Researcher: The target is a phosphotransferase system HPr (HPr) family protein from Eubacteriales.
Target sequence: MISINVKVMNQLGIHARTAAKLVRTAAAFKSSINAVKDGKLYDLKNVRGAITLNGKFGDELTIQFDGIDEAEASESINQLFLGGLGES
Starting antibody, heavy and light variable domains: VH: QVQLVQSGAEVKKPGASVKVSCKASGYTITSFYMHWVRQAPGQGLEWMGNILLIIGFTNYAEKFKNRVTMTRDTSISTAYMELSRLRSDDTAVYYCARHLFLRGNYYWGQGTLVTVSS VL: DIVMTQSPLSLPVTPGEPASISCRSSQNLVDSYGNNYLEWYLQKPGQSPQLLIYKSSNRASGVPDRFSGSGSGTDFTLKISRVEAEDVGVYYCFQTYQIPFTFGQGTKVEIK
The structures and binding outcomes here are all computational estimates from modelled interfaces; none has been measured. Residues are numbered sequentially along each chain. Quick sanity check on heavy R103K, in CDR-H3: gain, loss, or wash?

Modeller: A predicted wash, so the baseline stays as it is. Heavy R103 lies against the target's A71, a small helix residue, and K103 does the same. Both side chains are long and positively charged, which probably explains why the swap matters so little. Heavy L100 also picks up contact with A71.

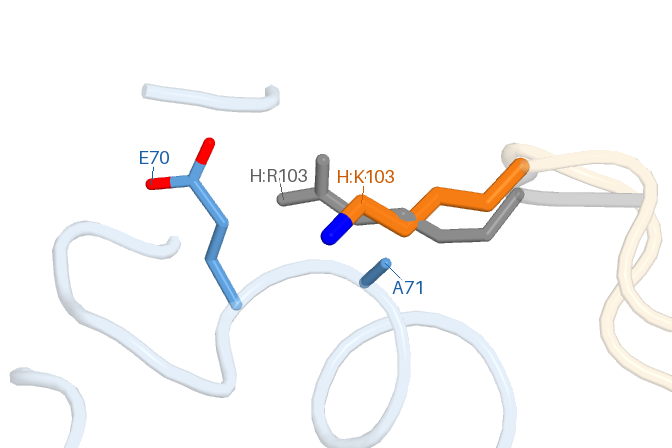
Close-up of heavy R103K beside target residues E70 and A71, with the old side chain in gray, the new one in orange and the target's residues in blue. Each close-up shows one of several predicted models, with close polar atoms joined by dashes; the description keeps to bonds found in a majority of the models.

Researcher: Next, heavy F32A in CDR-H1. Would you label it gain, loss, or neutral with respect to binding?

Modeller: Neutral, by prediction, and the baseline is unchanged. F32 rests its ring on the target's E72, while A32 is too short for that and only grazes S76. Nearby, heavy L52 gains contact with S76 and heavy L100 with A71, but heavy L102 lets go of I2. These shifts may roughly cancel.

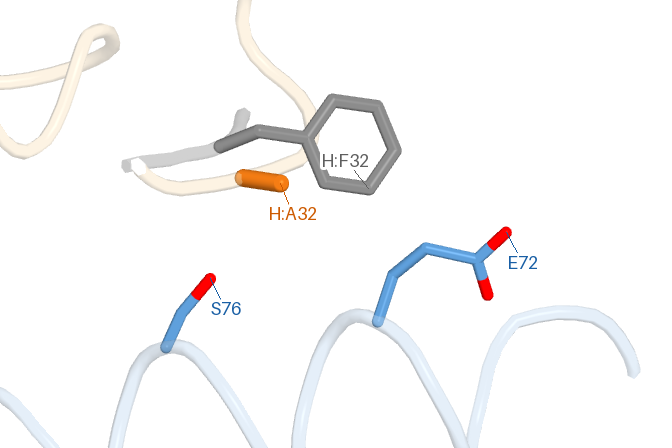
Close-up of heavy F32A, with target residues E72 and S76 drawn.

Researcher: Same position, other direction: heavy F32Y keeps the ring and adds a hydroxyl. Weaker or stronger?

Modeller: Neither, as far as the model can tell, and F32 remains in the baseline. Y32 sits against E72 just as F32 does. The added hydroxyl makes no new contact with the target, so a flat result is unsurprising.

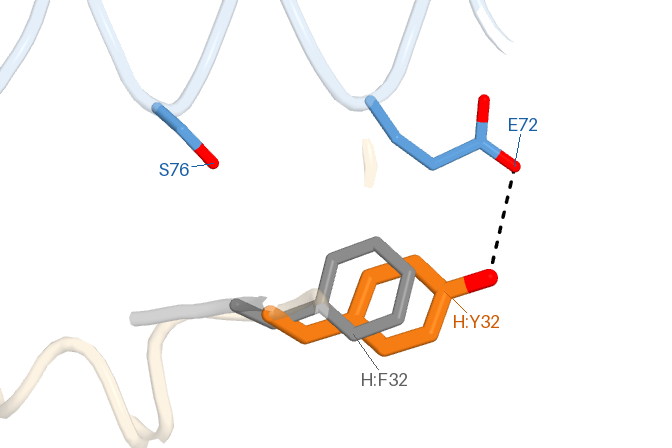
Close-up of heavy F32Y, with target residues E72 and S76 drawn.

Researcher: Now heavy L102I in CDR-H3. Is it predicted to strengthen or weaken binding to the target?

Modeller: Neither; predicted binding stays about the same, and L102 is kept. L102 packs against the target's I2, on a strand. I102 holds that contact and adds A71, while light Y33 loses its packing on T62. Both side chains are greasy and equal in size, which likely makes them interchangeable here.

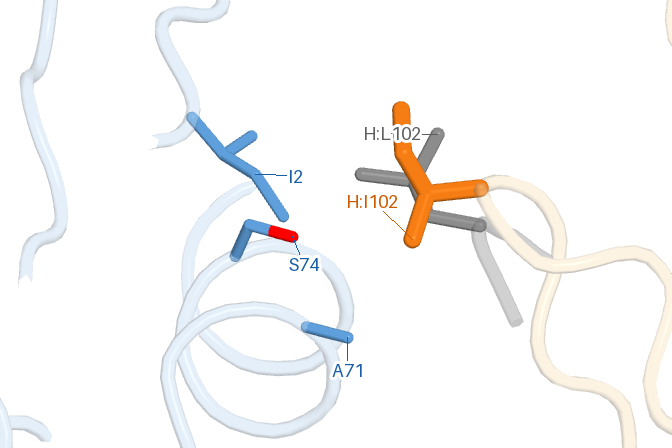
Close-up of heavy L102I, with target residues I2, A71 and S74 drawn.

Researcher: Over to the light chain, and CDR-L3. Does light I99H weaken binding?

Modeller: Yes, by a large margin in the predictions, so I99 stays. I99 packs on L82, a hydrophobic residue in a target helix. With H99, the model no longer places the side chain reliably against the target at all. A likely reason is that a polar ring is a poor partner for leucine.

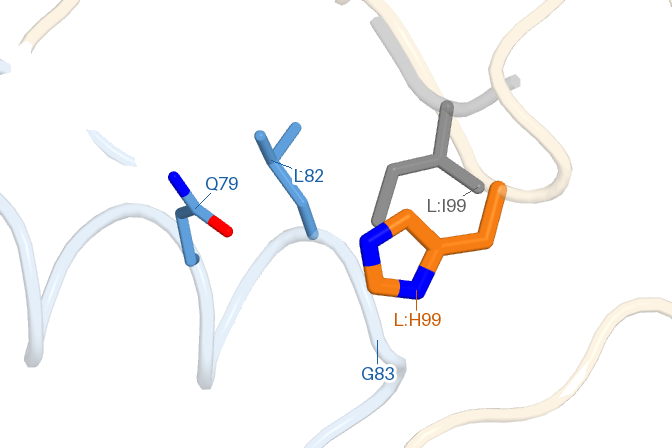
Close-up of light I99H, with target residues Q79, L82 and G83 drawn.

Researcher: Heavy H35N sits in CDR-H1. Does that variant gain or lose affinity for the target?

Modeller: Neither; modelled affinity is unchanged, and so is the baseline. H35 only just reaches the target's Q79, and N35 has no lasting contact. Two neighbours also loosen: heavy F32 leaves E72, and heavy H99 loses its hydrogen bond to E75. The contacts alone would suggest some cost, and they don't explain why none appears.

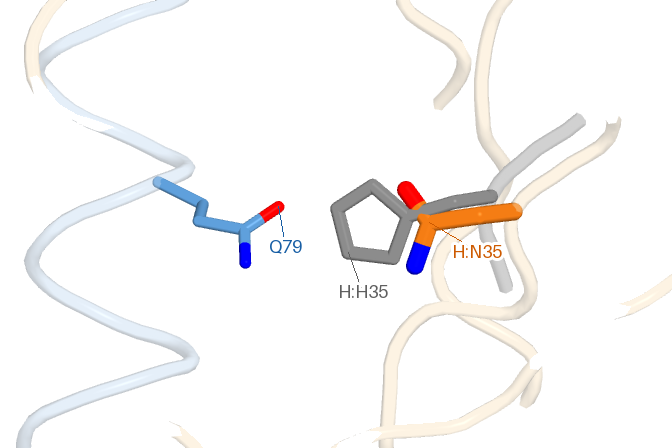
Close-up of heavy H35N, with target residue Q79 drawn.

Researcher: Back to CDR-L3 for light F101V. Gain, loss, or wash?

Modeller: A predicted loss, so F101 is retained. F101 covers both Q79 and L82 on the target. V101 is much smaller and keeps neither contact. Heavy L52 gains packing on S76, but that evidently doesn't compensate. The lost bulk and hydrophobic surface are the probable cause.

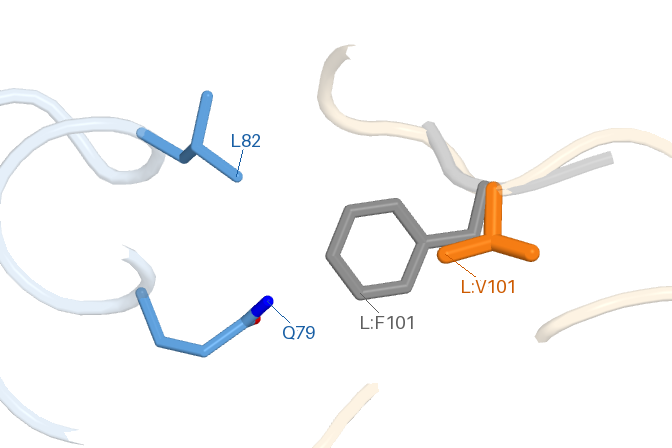
Close-up of light F101V, with target residues Q79 and L82 drawn.

Researcher: Label light S32L, in CDR-L1: gain, loss, or neutral?

Modeller: Neutral in the predictions, with no change to the baseline. S32 hydrogen-bonds to the target's N5 through both its backbone and its side chain. L32 gives up both bonds and packs on N5 instead. Perhaps the new packing offsets the lost polar contacts.

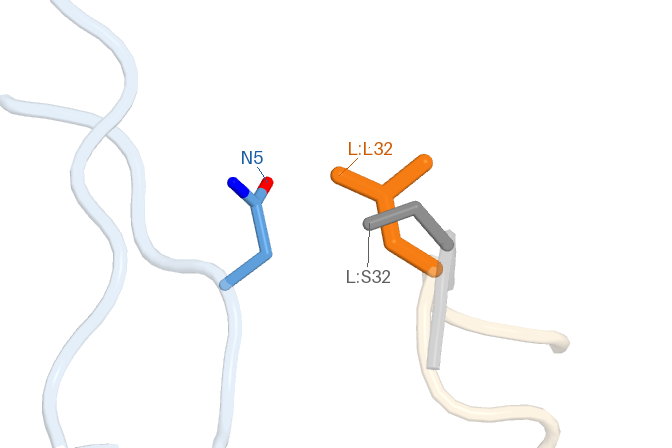
Close-up of light S32L, with target residue N5 drawn.

Researcher: The next residue along is light Y33, which lies across a strand of the target. Is the binder weaker or stronger with light Y33H?

Modeller: Neither, according to the model, and Y33 stays. Y33 packs on S3, I4, N5 and T62 and hydrogen-bonds to T62. H33 keeps the first three and loses T62 entirely. Elsewhere, heavy F32 leaves E72, and heavy R72 ends up near the target's R24, a pairing of like charges. The T62 contact seems to contribute little.

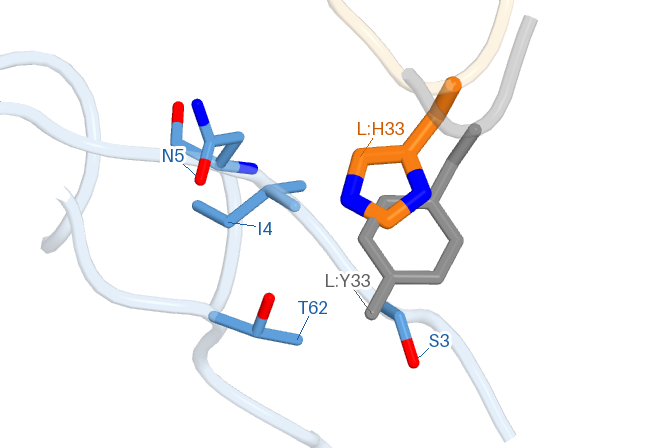
Close-up of light Y33H, with target residues S3, I4, N5 and T62 drawn.

Researcher: Heavy I54L, in CDR-H2, is a subtle substitution: same atoms, different branching. Is it predicted to strengthen or weaken binding?

Modeller: Predicted to strengthen it, and by a lot, so L54 joins the baseline. I54 only skims R24 and A28 on a target helix, whereas L54 packs firmly on R24. Heavy F32 also gains contact with F29, though heavy R103 drops A71. Leucine's shape may suit the carbon chain of R24 better, but the contact changes look small for so large a gain.

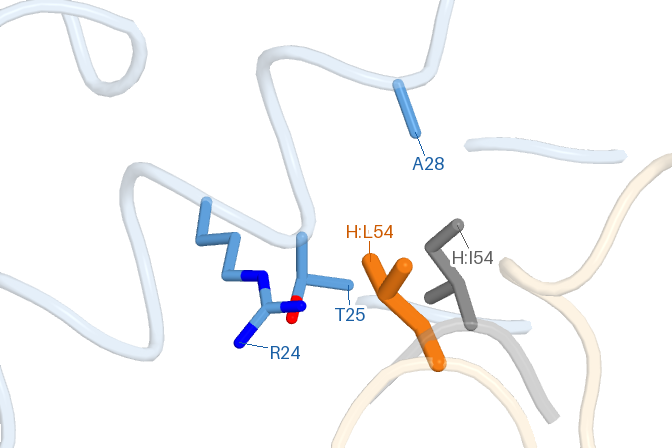
Close-up of heavy I54L, with target residues R24, T25 and A28 drawn.

Researcher: With L54 in place, return to CDR-H1. Does heavy F32L weaken binding?

Modeller: No, it is predicted to strengthen it, and L32 is carried forward. F32 now touches F29 and E72, and L32 touches the same pair. What differs is in CDR-H3, where the backbones of heavy F101 and L102 each gain a hydrogen bond to E72. The benefit may come from that rearrangement rather than from leucine's own contacts. Neither alanine nor tyrosine brought those bonds when tried in the earlier baseline.

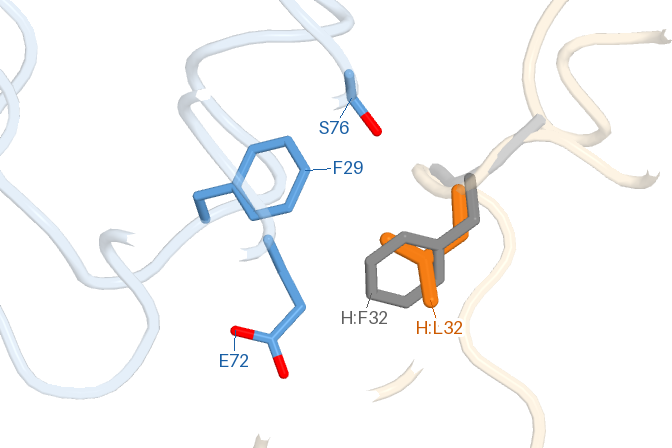
Close-up of heavy F32L, with target residues F29, E72 and S76 drawn.

Researcher: Light I99V is a milder swap than histidine at that position. Does the variant gain or lose affinity for the target?

Modeller: It loses affinity, by a large predicted margin, and I99 stays. V99 still packs on L82, adds G83, and forms a backbone-to-backbone hydrogen bond with L82. But the whole pose shifts. Heavy L32 leaves F29, and hydrogen bonds from heavy Y33 to the L80 backbone and from heavy N50 to Q79 disappear. New contacts from heavy H35, L54 and I55 don't make up for it. Valine is hydrophobic but smaller, so isoleucine's full size seems to matter here.

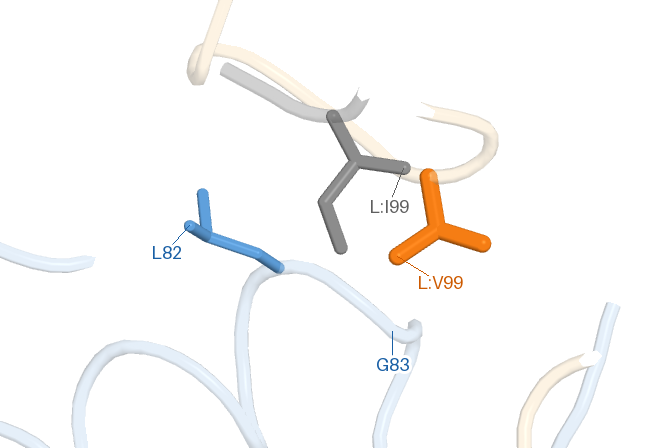
Close-up of light I99V, with target residues L82 and G83 drawn.

Researcher: Sanity check on heavy N59Q, a longer amide in CDR-H2: gain, loss, or wash?

Modeller: A loss, the model predicts, so N59 is kept. That's odd on contacts alone: N59 merely brushes Q79 and G83, while Q59 packs on G83 and hydrogen-bonds to its backbone. The contacts don't explain the result. It is a reminder that an added hydrogen bond need not mean better predicted binding.

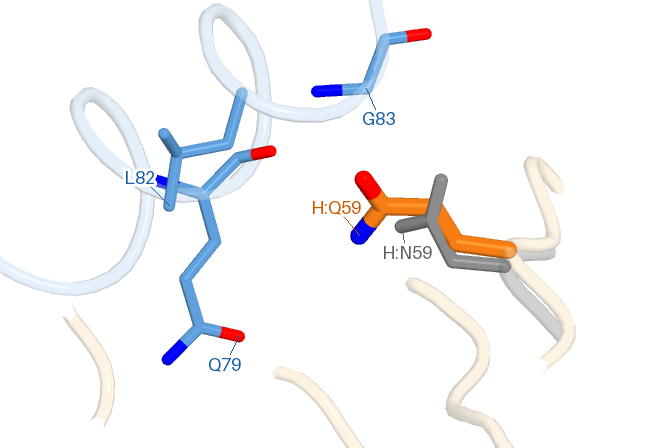
Close-up of heavy N59Q, with target residues Q79, L82 and G83 drawn.

Researcher: Heavy Y33F, in CDR-H1, removes a hydroxyl that hydrogen-bonds to the target's backbone at L80. How do you label it: gain, loss, or neutral?

Modeller: Gain, by prediction, and F33 enters the baseline. Y33 packs on S76 and Q79 as well as making that bond. F33 keeps both packing contacts and adds L80 itself, and heavy N59 now hydrogen-bonds to the backbone of Q79. A plausible reading is that a purely hydrophobic ring suits L80 better, with the N59 bond helping to cover the one that is lost.

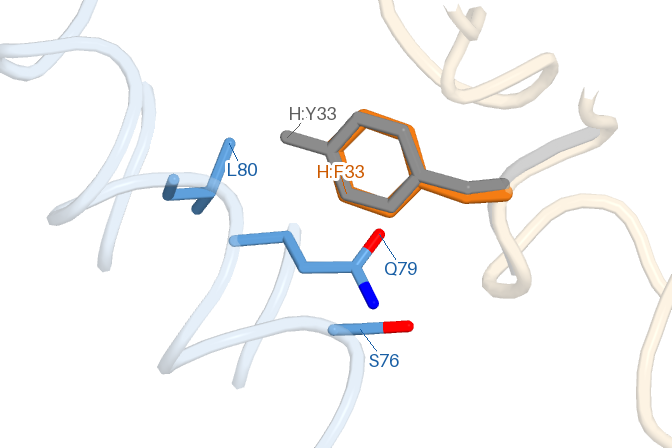
Close-up of heavy Y33F, with target residues S76, Q79 and L80 drawn.

Researcher: In CDR-H3, is the binder weaker or stronger with heavy L100S?

Modeller: Neither, in the predictions, and L100 remains. In this baseline L100 hardly meets E72, and S100 hardly meets E72 and E75. Around it, heavy H99 loses packing on E75, and heavy F101 loses both its packing on A71 and its backbone hydrogen bond to E72. So that one bond, at least, doesn't look decisive.

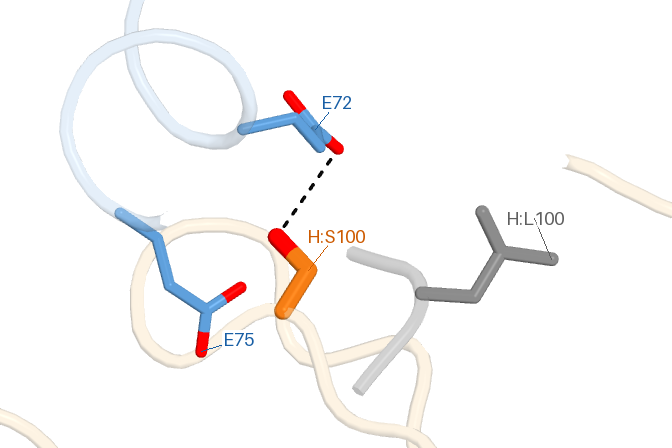
Close-up of heavy L100S, with the old binder laid onto the new pose and target residues E72 and E75 drawn.

Researcher: Heavy F57V trims a large ring in CDR-H2. Is it predicted to strengthen or weaken binding to the target?

Modeller: Neither; predicted binding holds about level, and F57 stays. F57 spreads over K21, L80, G83, L85 and G86. V57 keeps K21, L80 and G86 but gives up G83 and L85. The retained contacts are probably enough, so the wider reach of the ring adds little.

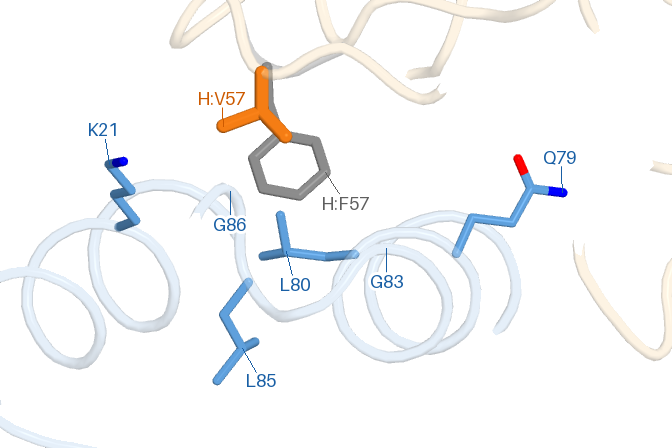
Close-up of heavy F57V, with target residues K21, Q79, L80, G83, L85 and G86 drawn.

Researcher: And light Y33L, in CDR-L1: does it weaken binding?

Modeller: No, predicted binding looks unaffected, and Y33 stays. L33 packs on S3, I4 and N5 but loses both the packing on T62 and the hydrogen bond to it. The backbone bond from light S32 to N5 goes too. As with histidine, covering the strand appears to be enough without T62.

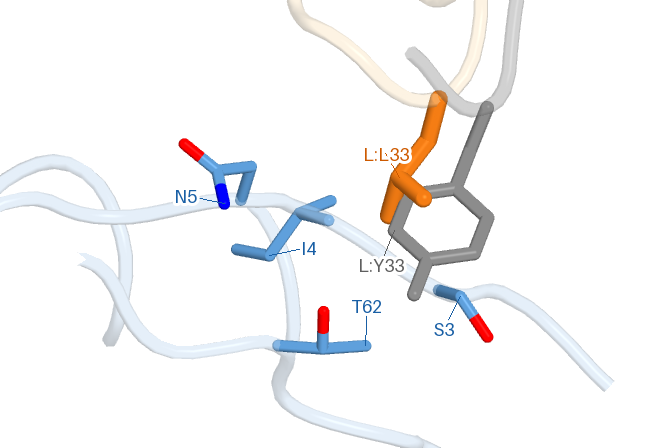
Close-up of light Y33L, with target residues S3, I4, N5 and T62 drawn.

Researcher: Where does that leave the design?

Modeller: The best design carries three heavy-chain substitutions, I54L, F32L and Y33F, and is predicted to bind far better than the start.
Final antibody, heavy and light variable domains: VH: QVQLVQSGAEVKKPGASVKVSCKASGYTITSLFMHWVRQAPGQGLEWMGNILLLIGFTNYAEKFKNRVTMTRDTSISTAYMELSRLRSDDTAVYYCARHLFLRGNYYWGQGTLVTVSS VL: DIVMTQSPLSLPVTPGEPASISCRSSQNLVDSYGNNYLEWYLQKPGQSPQLLIYKSSNRASGVPDRFSGSGSGTDFTLKISRVEAEDVGVYYCFQTYQIPFTFGQGTKVEIK

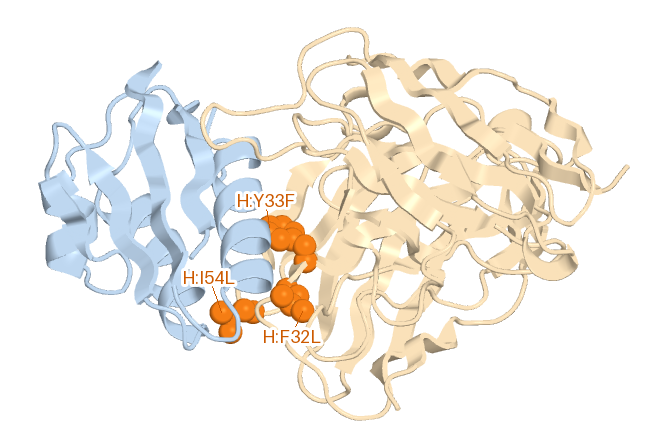
The whole final complex, with the target in pale blue, the binder in pale orange and the side chains that differ from the start as orange spheres.

Researcher: So what does this target want from a binder?

Modeller: Above all, the predictions favor well-fitted hydrophobic side chains over the helix residues from E72 to L82. Light position 99 is the most sensitive: it wants isoleucine against L82, and both a polar ring and a slightly smaller valine cost a lot. Beside it, light 101 favors the bulk of phenylalanine over valine.

On the heavy chain, position 54 favors leucine, which packs on R24, and position 33 favors phenylalanine over tyrosine, near L80. Position 32 favors leucine, though only the phenylalanine comparison was made with L54 present. Position 59 favors asparagine over the longer glutamine, for reasons the contacts don't show.

Other positions are forgiving. Heavy 35, 57, 100, 102 and 103 and light 32 and 33 all accept the changes tried, so they are reasonable places to adjust other properties. Heavy N50 and light N35 hydrogen-bond to the target in the final model, but neither is tested by substitution, so their importance is open.

What to avoid: shrinking or polarising the light-chain contacts with L82, and judging a substitution by its hydrogen bonds alone. Charge deserves care too. E72 and E75 are acidic, and light E39 already sits near E75, so more negative charge there would be expected to repel, though no substitution here tests that.